Editing a minibinder against an extradiol dioxygenase subunit

The target is the extradiol ring-cleavage dioxygenase class III enzyme subunit B domain-containing protein from Pseudomonadota, possibly just one domain of it.

Target sequence: MLPTYFISHGGGPWPWVPAWRSQFKNLEASLARIPQDIAQRPSAVLVVSGHWAEPEFAVMSARRPGMLYDYHGFPAETYRILYPAPGAPAIAAQTAELIRQAGLPARLDDRRGFDHGAFVPLFVMYPEAETPVFQLSLQSGYDPLRHIELGRALAPLRAQGVLIIGSGLSYHNLELFGPGAREPSEAC

Starting binder sequence: SDEELFEEVKDFIIEFFREFLEQKRRLRRGDDDDEDADAALLGGGGEEDDEVLLADFLFELMYGLFERGVKLSPSLRKLIVKFVRRLIRKARQ

Folding the sequences together gives this model.
């Protein structure tokens, strides 16, 4: 059973902006250790990004998700970044069903691309882009009890070798922005 | 002083915030055409939605200030965070 990680993804497309990247050396090192710590490649990575919220939970189901450049004010080349990982449509369908079985509404979304909360940390963790990746939205107006229910509903995926990553969900760390700041993530 | 520097960048922060919100609206329209898009963009009243929006905006803003050579002391960061929280609350009205 793979752990669940809660991570920061830093500010924008920082791995592709050299002067800015230097501000995230501690975060980069922390992310790079996650694949080493779990010792084997997951069957898929599920990212719950703080950048994706919907009225009902939406599960990314495309076979080859595109990109969503959901940032502003960065160099032009960062709007052409590619993270060409395959999607996980069968696991996405299973994920939606697990959520529905927990009494929560859920839908599949086969059009949305990877937002930077996914493709930034995954570039650092799995730069080969060979491991399947999909995303799950938050529900707008997010209630802590629904977060707990969601986490419990997804537990079977961890037993199947799915690595679950909460990305950008811990906003308290923004006040710690700077070269000493670090938010280690661990399984719930 | 940090307060003087804050006043010098205030207009930049306001304009950057307007551009950020417009970019978020365009992303929602291009991805979804539902009537709930405006409410979801501004967080529909939830404090957690405000904090996610704050996080997104602050990193982009900090990059913009960093690129312009602004030195971001801890006290200046606190002034900026406080001001941006006010901008977010005002935008929800």
């Amino acid at each position: 059973m793979l752990p669940t990680y809660f991570i920061s993804h830093g500010g924008g497309p920082w791995p592709w902006v050299p002067a800015w990247r230097s501000q995230f050396k501690n975060l980069e090192a922390s992310l790079a250790r996650i694949p080493q710590d779990i010792a084997q490649r997951p069957s898929a990575v599920l990212v719950v990004s703080g950048h994706w919220a919907e009225p009902e939970f939406a599960v990314m189901s495309a076979r080859r998700p595109g990109m969503l450049y959901d940032y502003h004010g960065f160099p032009a080349e960062t709007y052409r970044i590619l993270y060409p990982a395959p999607g996980a449509p069968a696991i996405a369908a299973q994920t939606a069903e697990l959520i529905r079985q927990a009494g929560l509404p859920a839908r599949l979304d086969d059009r949305r691309g990877f937002d930077h909360g996914a493709f930034v940390p995954l570039f650092v963790m799995y730069p080969e882009a060979e491991t399947p990746v999909f995303q799950l939205s938050l529900q707008s107006g997010y209630d802590p009890l629904r977060h707990i229910e969601l986490g419990r509903a997804l537990a079977p995926l961890r037993a199947q070798g799915v690595l679950i990553i909460g990305s950008g969900l811990s906003y308290h760390n923004l006040e710690l922005f700077g070269p000493g700041a670090r938010e280690p993530s661990e399984a719930c | 002083s940090d307060e003087e520097l804050f006043e010098e960048v205030k207009d930049f922060i306001i304009e950057f915030f307007r551009e950020f919100l417009e970019q978020k609206r365009r992303l929602r329209r291009g991805d979804d055409d539902d009537e709930d898009a405006d409410a979801a963009l501004l967080g529909g009243g939830g404090e957690e939605d405000d904090e996610v929006l704050l996080a997104d905006f602050l990193f982009e803003l900090m990059y913009g200030l960093f690129e312009r050579g602004v030195k971001l002391s801890p006290s200046l960061r606190k002034l900026i965070v406080k001001f941006v929280r006010r901008l977010i609350r005002k935008a929800r009205q």

Every structure and binding change described here was predicted by computation, and none was observed in an experiment.

Trial 1. The Glu19Gln + Tyr63Val + Arg77Leu variant was predicted to bind far worse and was dropped. In the starting design, Glu19 on the binder's first helix hydrogen-bonded to target His72, while Tyr63 on the third helix lay against target Val17, Trp20 and the loop from Gly73 to Pro75. Arg77, on the fourth helix, only grazed target Gly178. The variant could not be placed reliably, so its contacts are unknown. Valine is too short to cover what the tyrosine covered, making it a plausible cause, but the three edits were not separated.

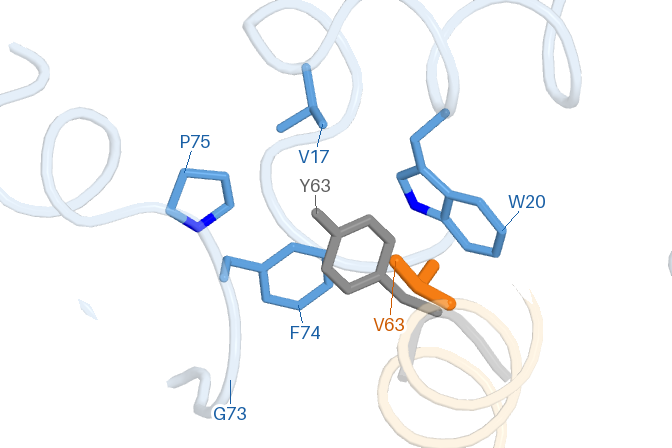
Tyr63Val laid onto the earlier pose near target Val17, Trp20, Gly73, Phe74 and Pro75, with the old side chain gray, the new one orange and target residues blue. These views use one predicted model apiece and draw its polar contacts as dashes; a bond that most other predictions lack is treated as absent in the text.

Trial 2. Predicted binding after Glu51Asp was essentially unchanged, and the starting sequence remained the working design. Glu51, on the binder's third helix, had only brushed target Tyr171, and the shorter aspartate made no lasting contact. There was probably little to lose by shortening it.

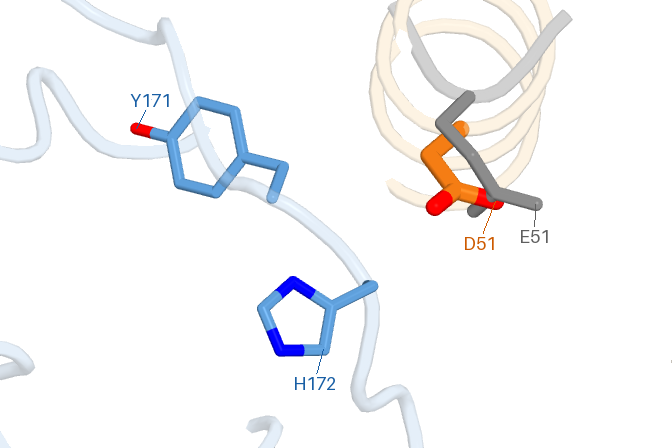
Glu51Asp, with target Tyr171 and His172.

Trial 3. The binder was altered by Met62Phe, and its modelled grip on the target tightened. Met62, also on the third helix, had made only glancing contact with target Trp20, whereas the phenylalanine settled against target Phe177. A rigid ring meeting another ring can bury more nonpolar surface than a loosely placed methionine, which may explain the gain. The edit entered the working design.

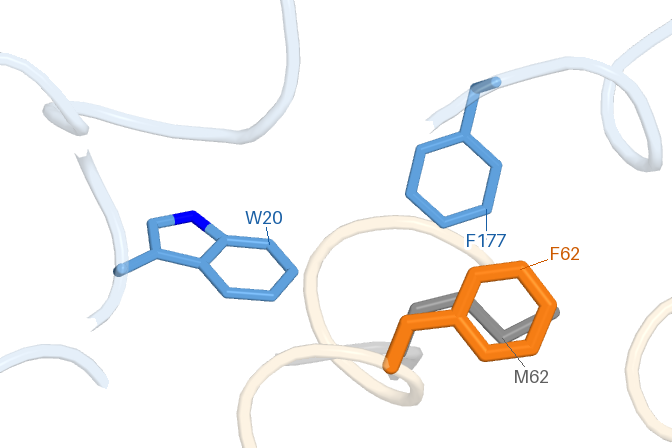
Met62Phe, with target Trp20 and Phe177.

Trial 4. Glu48Phe + Glu60Asp appeared to improve predicted binding, and both third-helix edits were carried forward. Glu48 had scarcely reached target Tyr142, but phenylalanine rested against Leu138, Tyr142 and Tyr171, a patch well suited to a hydrophobic ring. Asp60 preserved the glutamate's contact with target Tyr71 and its hydrogen bond to the His72 backbone, while trading close packing with His72 for Phe74. The binder also repositioned, bringing its Leu27 against target Leu68 and its Glu51 against target Tyr171. Either edit, or both, could have produced the gain.

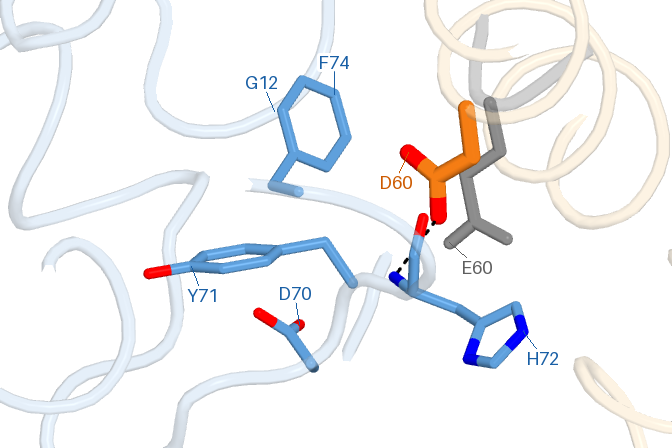
Glu60Asp, with target Gly12, Asp70, Tyr71, His72 and Phe74.

Trial 5. The computed affinity of the Phe16Ala variant came out far behind that of the working design, so it was discarded. From the first helix, Phe16 had covered target His72 and Gly73, and alanine maintained contact with neither. The binder moved, losing the hydrogen bond from its Lys24 to the target Asp70 backbone and the contact between its Asp60 and target Phe74. A new contact between binder Phe66 and target Gln23 did not compensate. The ring at position 16 seems to help seat the binder along this whole target loop.

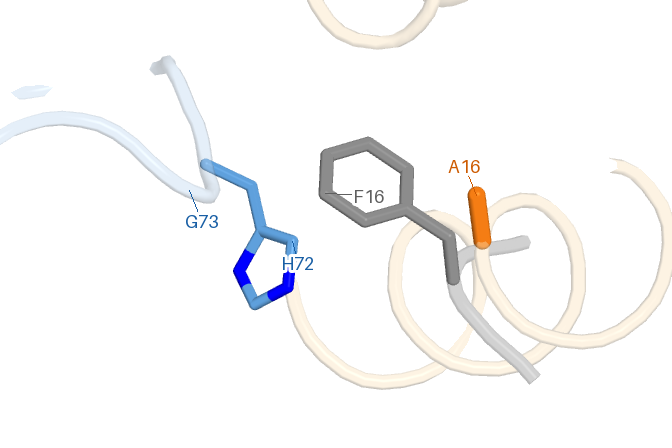
Phe16Ala, with target His72 and Gly73.

Trial 6. The Gly64Asn variant was predicted to bind better and became the working design. Gly64, on the third helix, had no persistent contact with the target. Asparagine lay against target Gly73 and hydrogen-bonded to its backbone, a natural pairing because glycine leaves its main chain accessible to a small amide. Replacing a helical glycine may also have steadied the binder. The gain came despite a change in pose that separated binder Glu51 from target Tyr171, binder Asp56 from target His51, and binder Tyr63 from target Gly73.

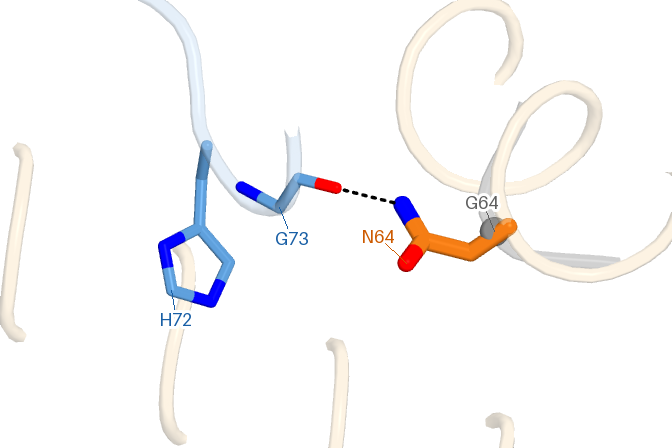
Gly64Asn, with target His72 and Gly73.

Trial 7. Modelled binding after Gly46Ala stayed about level, and the edit was not retained. In the binder loop before the third helix, the glycine had skimmed target Ser140, and alanine skimmed both Ser140 and Tyr142. The added methyl group presumably buried too little to matter. A salt bridge appeared between binder Arg28 and target Glu54, but brought no net benefit.

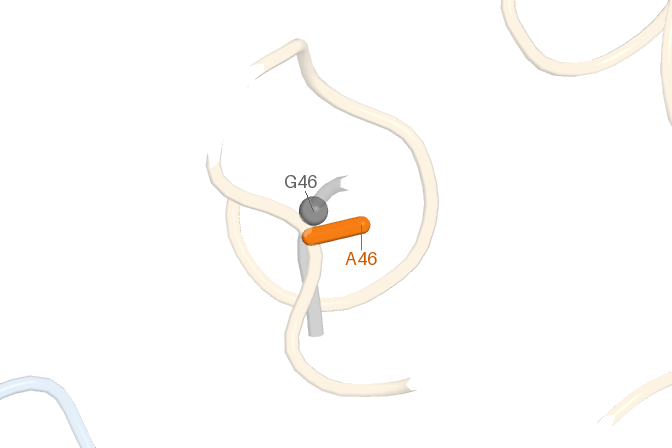
Gly46Ala, with no target residue near enough to be drawn.

Trial 8. With Asn64Tyr, the binder's predicted hold on the target loosened greatly, and the working design kept its asparagine. The tyrosine lost the hydrogen bond to the target Gly73 backbone and made only slight contact with that residue, although binder Phe48 gained contact with target Tyr142. A bulky ring probably cannot present a polar group at the short distance this backbone requires.

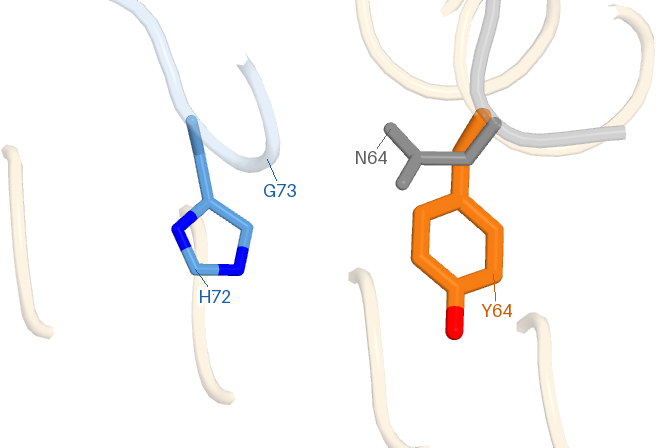
Asn64Tyr, with target His72 and Gly73.

Trial 9. Arg29Gln + Asn64Gln appeared to impair binding in the prediction, and neither edit was kept. Arg29, in a binder loop, had been at the fringe of target Arg111, and glutamine made no regular contact. Gln64 still hydrogen-bonded to the target Gly73 backbone but no longer fitted closely against that residue. New contacts from binder Phe48 to target Leu138 and from binder Phe66 to target Gln23 did not rescue the variant. The longer amide may fit less snugly, though the edit at position 29 could share the blame.

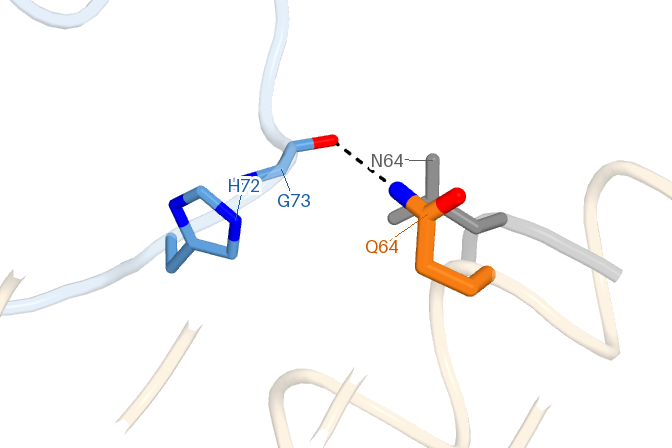
Asn64Gln, with target His72 and Gly73.

Trial 10. Set against the working design, the Phe16Tyr variant fell far behind in predicted affinity and was rejected. Tyrosine stayed against target His72 and added a hydrogen bond to its backbone, but gave up the contact with Gly73. The binder was displaced, with its Phe48 now meeting target Leu138 and its Asp56 meeting target His51. These contacts alone do not explain so large a loss. Together with the alanine result, it suggests that position 16 needs a ring that fits across both His72 and Gly73, and that even a hydroxyl disturbs this fit.

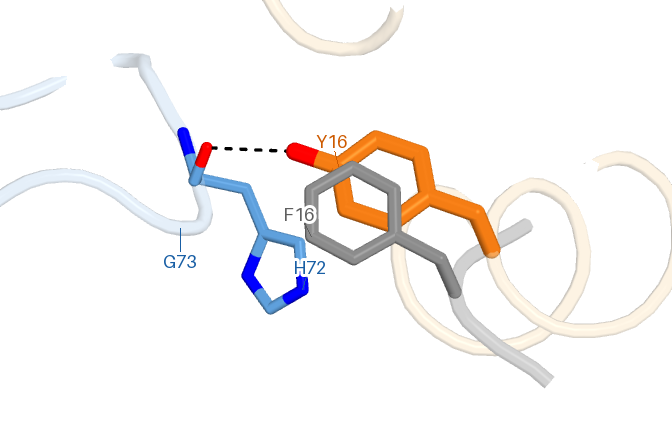
Phe16Tyr, with target His72 and Gly73.

Trial 11. The Gln23His + Ala55Glu + Phe66Met variant was computed to bind better, and all three edits joined the working design. On the first helix, His23 made the same hydrogen bonds to the backbone of target Tyr69 and Tyr71 as the glutamine had. On the third, neither alanine nor glutamate at position 55 engaged the target. Phe66 had leaned on target Ala19 and Trp20, while methionine only brushed Trp20 and Gln23. Elsewhere, binder Asp56 regained target His51 and binder Phe59 reached target Trp20. The edited residues' own contacts do not explain the gain, and no single edit can be credited.

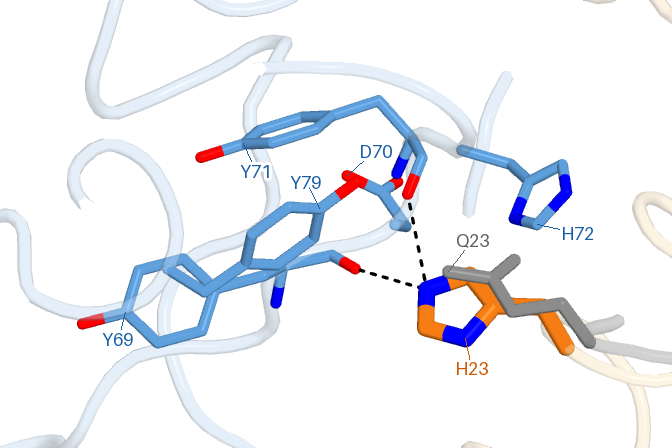
Gln23His, with target Tyr69, Asp70, Tyr71, His72 and Tyr79.

Trial 12. Predicted binding after Glu19Tyr + Phe48Thr was reduced, and the pair was set aside. Tyr19 remained against target His72 but lacked the glutamate's hydrogen bond. Thr48 still touched target Tyr142 but lost His172, which the phenylalanine had been contacting. Binder His23 picked up a contact with target His72. Both the missing polar bond and the smaller nonpolar surface are reasonable explanations, and this trial could not distinguish them.

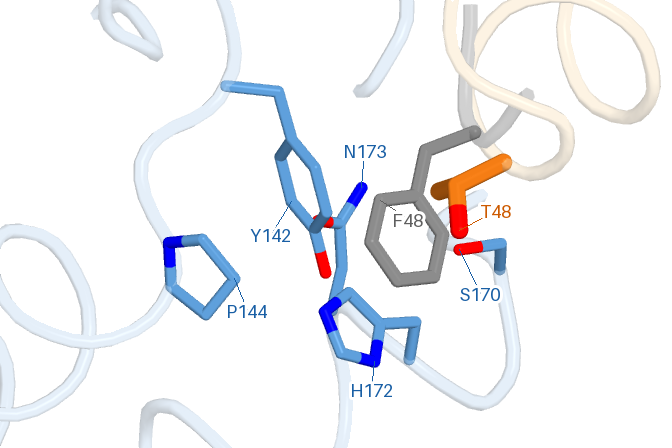
Phe48Thr, with target Tyr142, Pro144, Ser170, His172 and Asn173.

Trial 13. Phe20Tyr + Phe59Met left the binder's modelled grip much as it was, and the working design stood. On the first helix, Phe20 had rested on target His72, which tyrosine touched only lightly. On the third, Phe59 had spanned target Gly10, Gly11, Trp20 and Phe24, while methionine held only Gly11 and Phe24. Binder Phe48 also lost target His172. The thinner interface carried no clear penalty, perhaps because methionine still supplied enough nonpolar bulk.

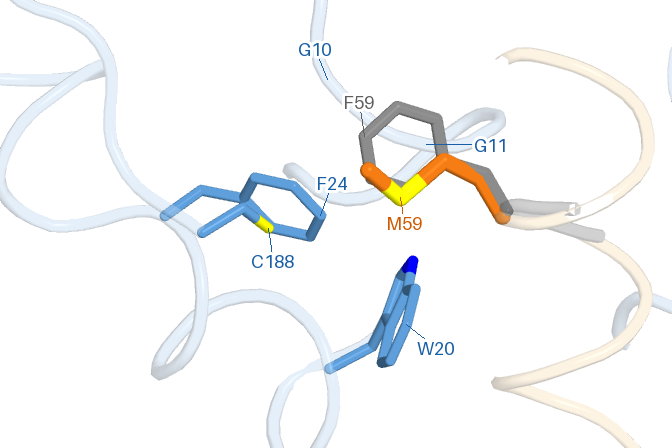
Phe59Met, with target Gly10, Gly11, Trp20, Phe24 and Cys188.

Trial 14. Phe20Tyr + Val52Leu appeared to have little effect on predicted binding and was not adopted. This time Tyr20 sat against target His72 as the phenylalanine had, and Leu52 on the third helix kept the valine's contact with target Gly50. Binder Asp49 gained a hydrogen bond to target Tyr142, while binder Phe48 again lost target His172. Both edits conserved the character of the side chain, which fits the neutral result.

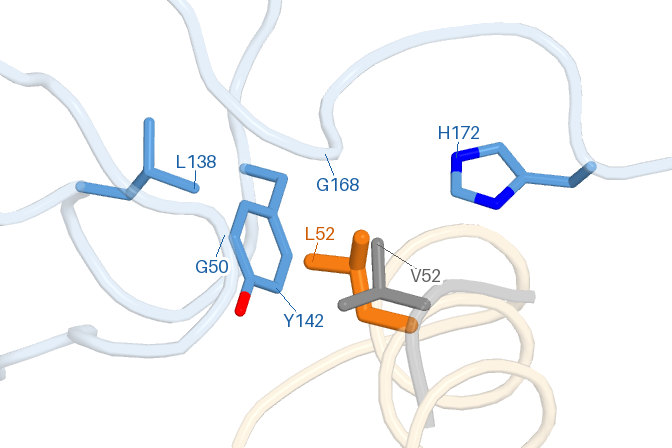
Val52Leu, with target Gly50, Leu138, Tyr142, Gly168 and His172.

Trial 15. The computed affinity of the Phe59Met variant came out about even with the working design, which kept its phenylalanine. As in trial 13, methionine retained target Gly11 and Phe24 and released Gly10 and Trp20, and binder Phe48 parted from target His172. Made alone, the edit showed that the model tolerated a flexible hydrophobic side chain here. It also suggested that Phe20Tyr had been close to neutral in that earlier pair.

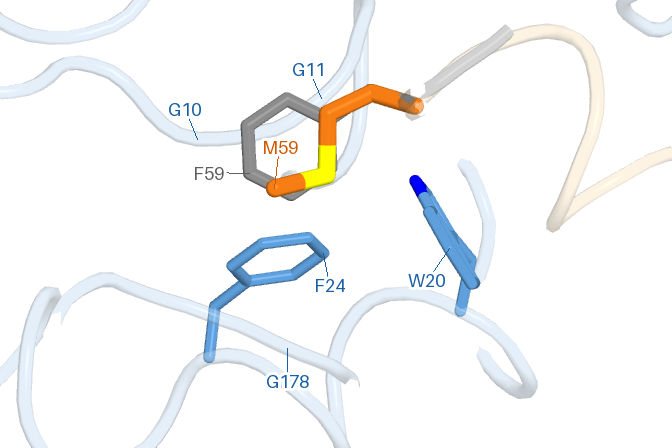
Phe59Met, with target Gly10, Gly11, Trp20, Phe24 and Gly178.

The best design overall was the one from trial 11, carrying Gln23His + Glu48Phe + Ala55Glu + Glu60Asp + Met62Phe + Gly64Asn + Phe66Met. It was predicted to bind far better than the start, with a confidently modelled interface.

Final binder sequence: SDEELFEEVKDFIIEFFREFLEHKRRLRRGDDDDEDADAALLGGGGEFDDEVLLEDFLFDLFYNLMERGVKLSPSLRKLIVKFVRRLIRKARQ

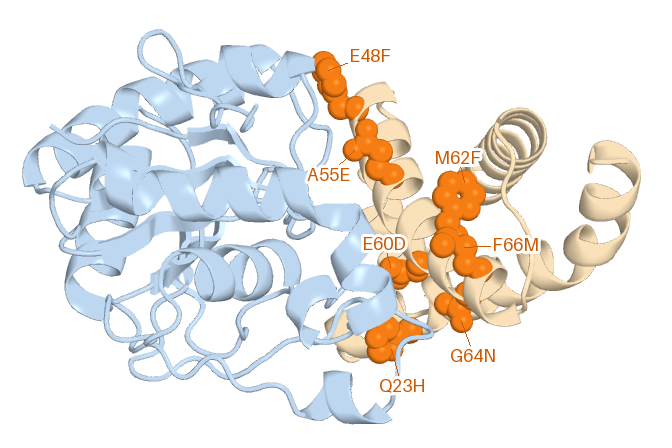
The final complex, with the target pale blue, the binder pale orange and side chains that differ from the start shown as orange spheres.

The predictions favor a binder that fits closely along the target loop from Leu68 to Pro75, using its first and third helices. The clearest preferences are for phenylalanine at binder position 16, across target His72 and Gly73, and asparagine at 64, bonded to the Gly73 backbone. Binder His23, Lys24 and Asp60 add hydrogen bonds to the loop's main chain, Glu19 bonds to target His72, and Leu27 covers target Leu68, though none of these was tested alone.

Beyond that loop, the predictions favor large nonpolar or aromatic side chains: binder Tyr63 against target Val17, Trp20, Phe74 and Pro75, binder Phe48 against target Tyr142 and His172, and phenylalanine or methionine at 59 near target Gly11 and Phe24. Phenylalanine at 62 also helped, although its contact with target Phe177 was not evident in the final interface. Conservative changes at binder positions 20, 46, 51 and 52 made little difference.

The edits to avoid are alanine or tyrosine at 16 and tyrosine at 64. Glutamine at 64, replacing Glu19, and shrinking Phe48 or Tyr63 are also suspect, but were seen only in combination with other edits. An added hydrogen bond or salt bridge did not guarantee better predicted binding, and the fit around target His72 and Gly73 seemed to matter more.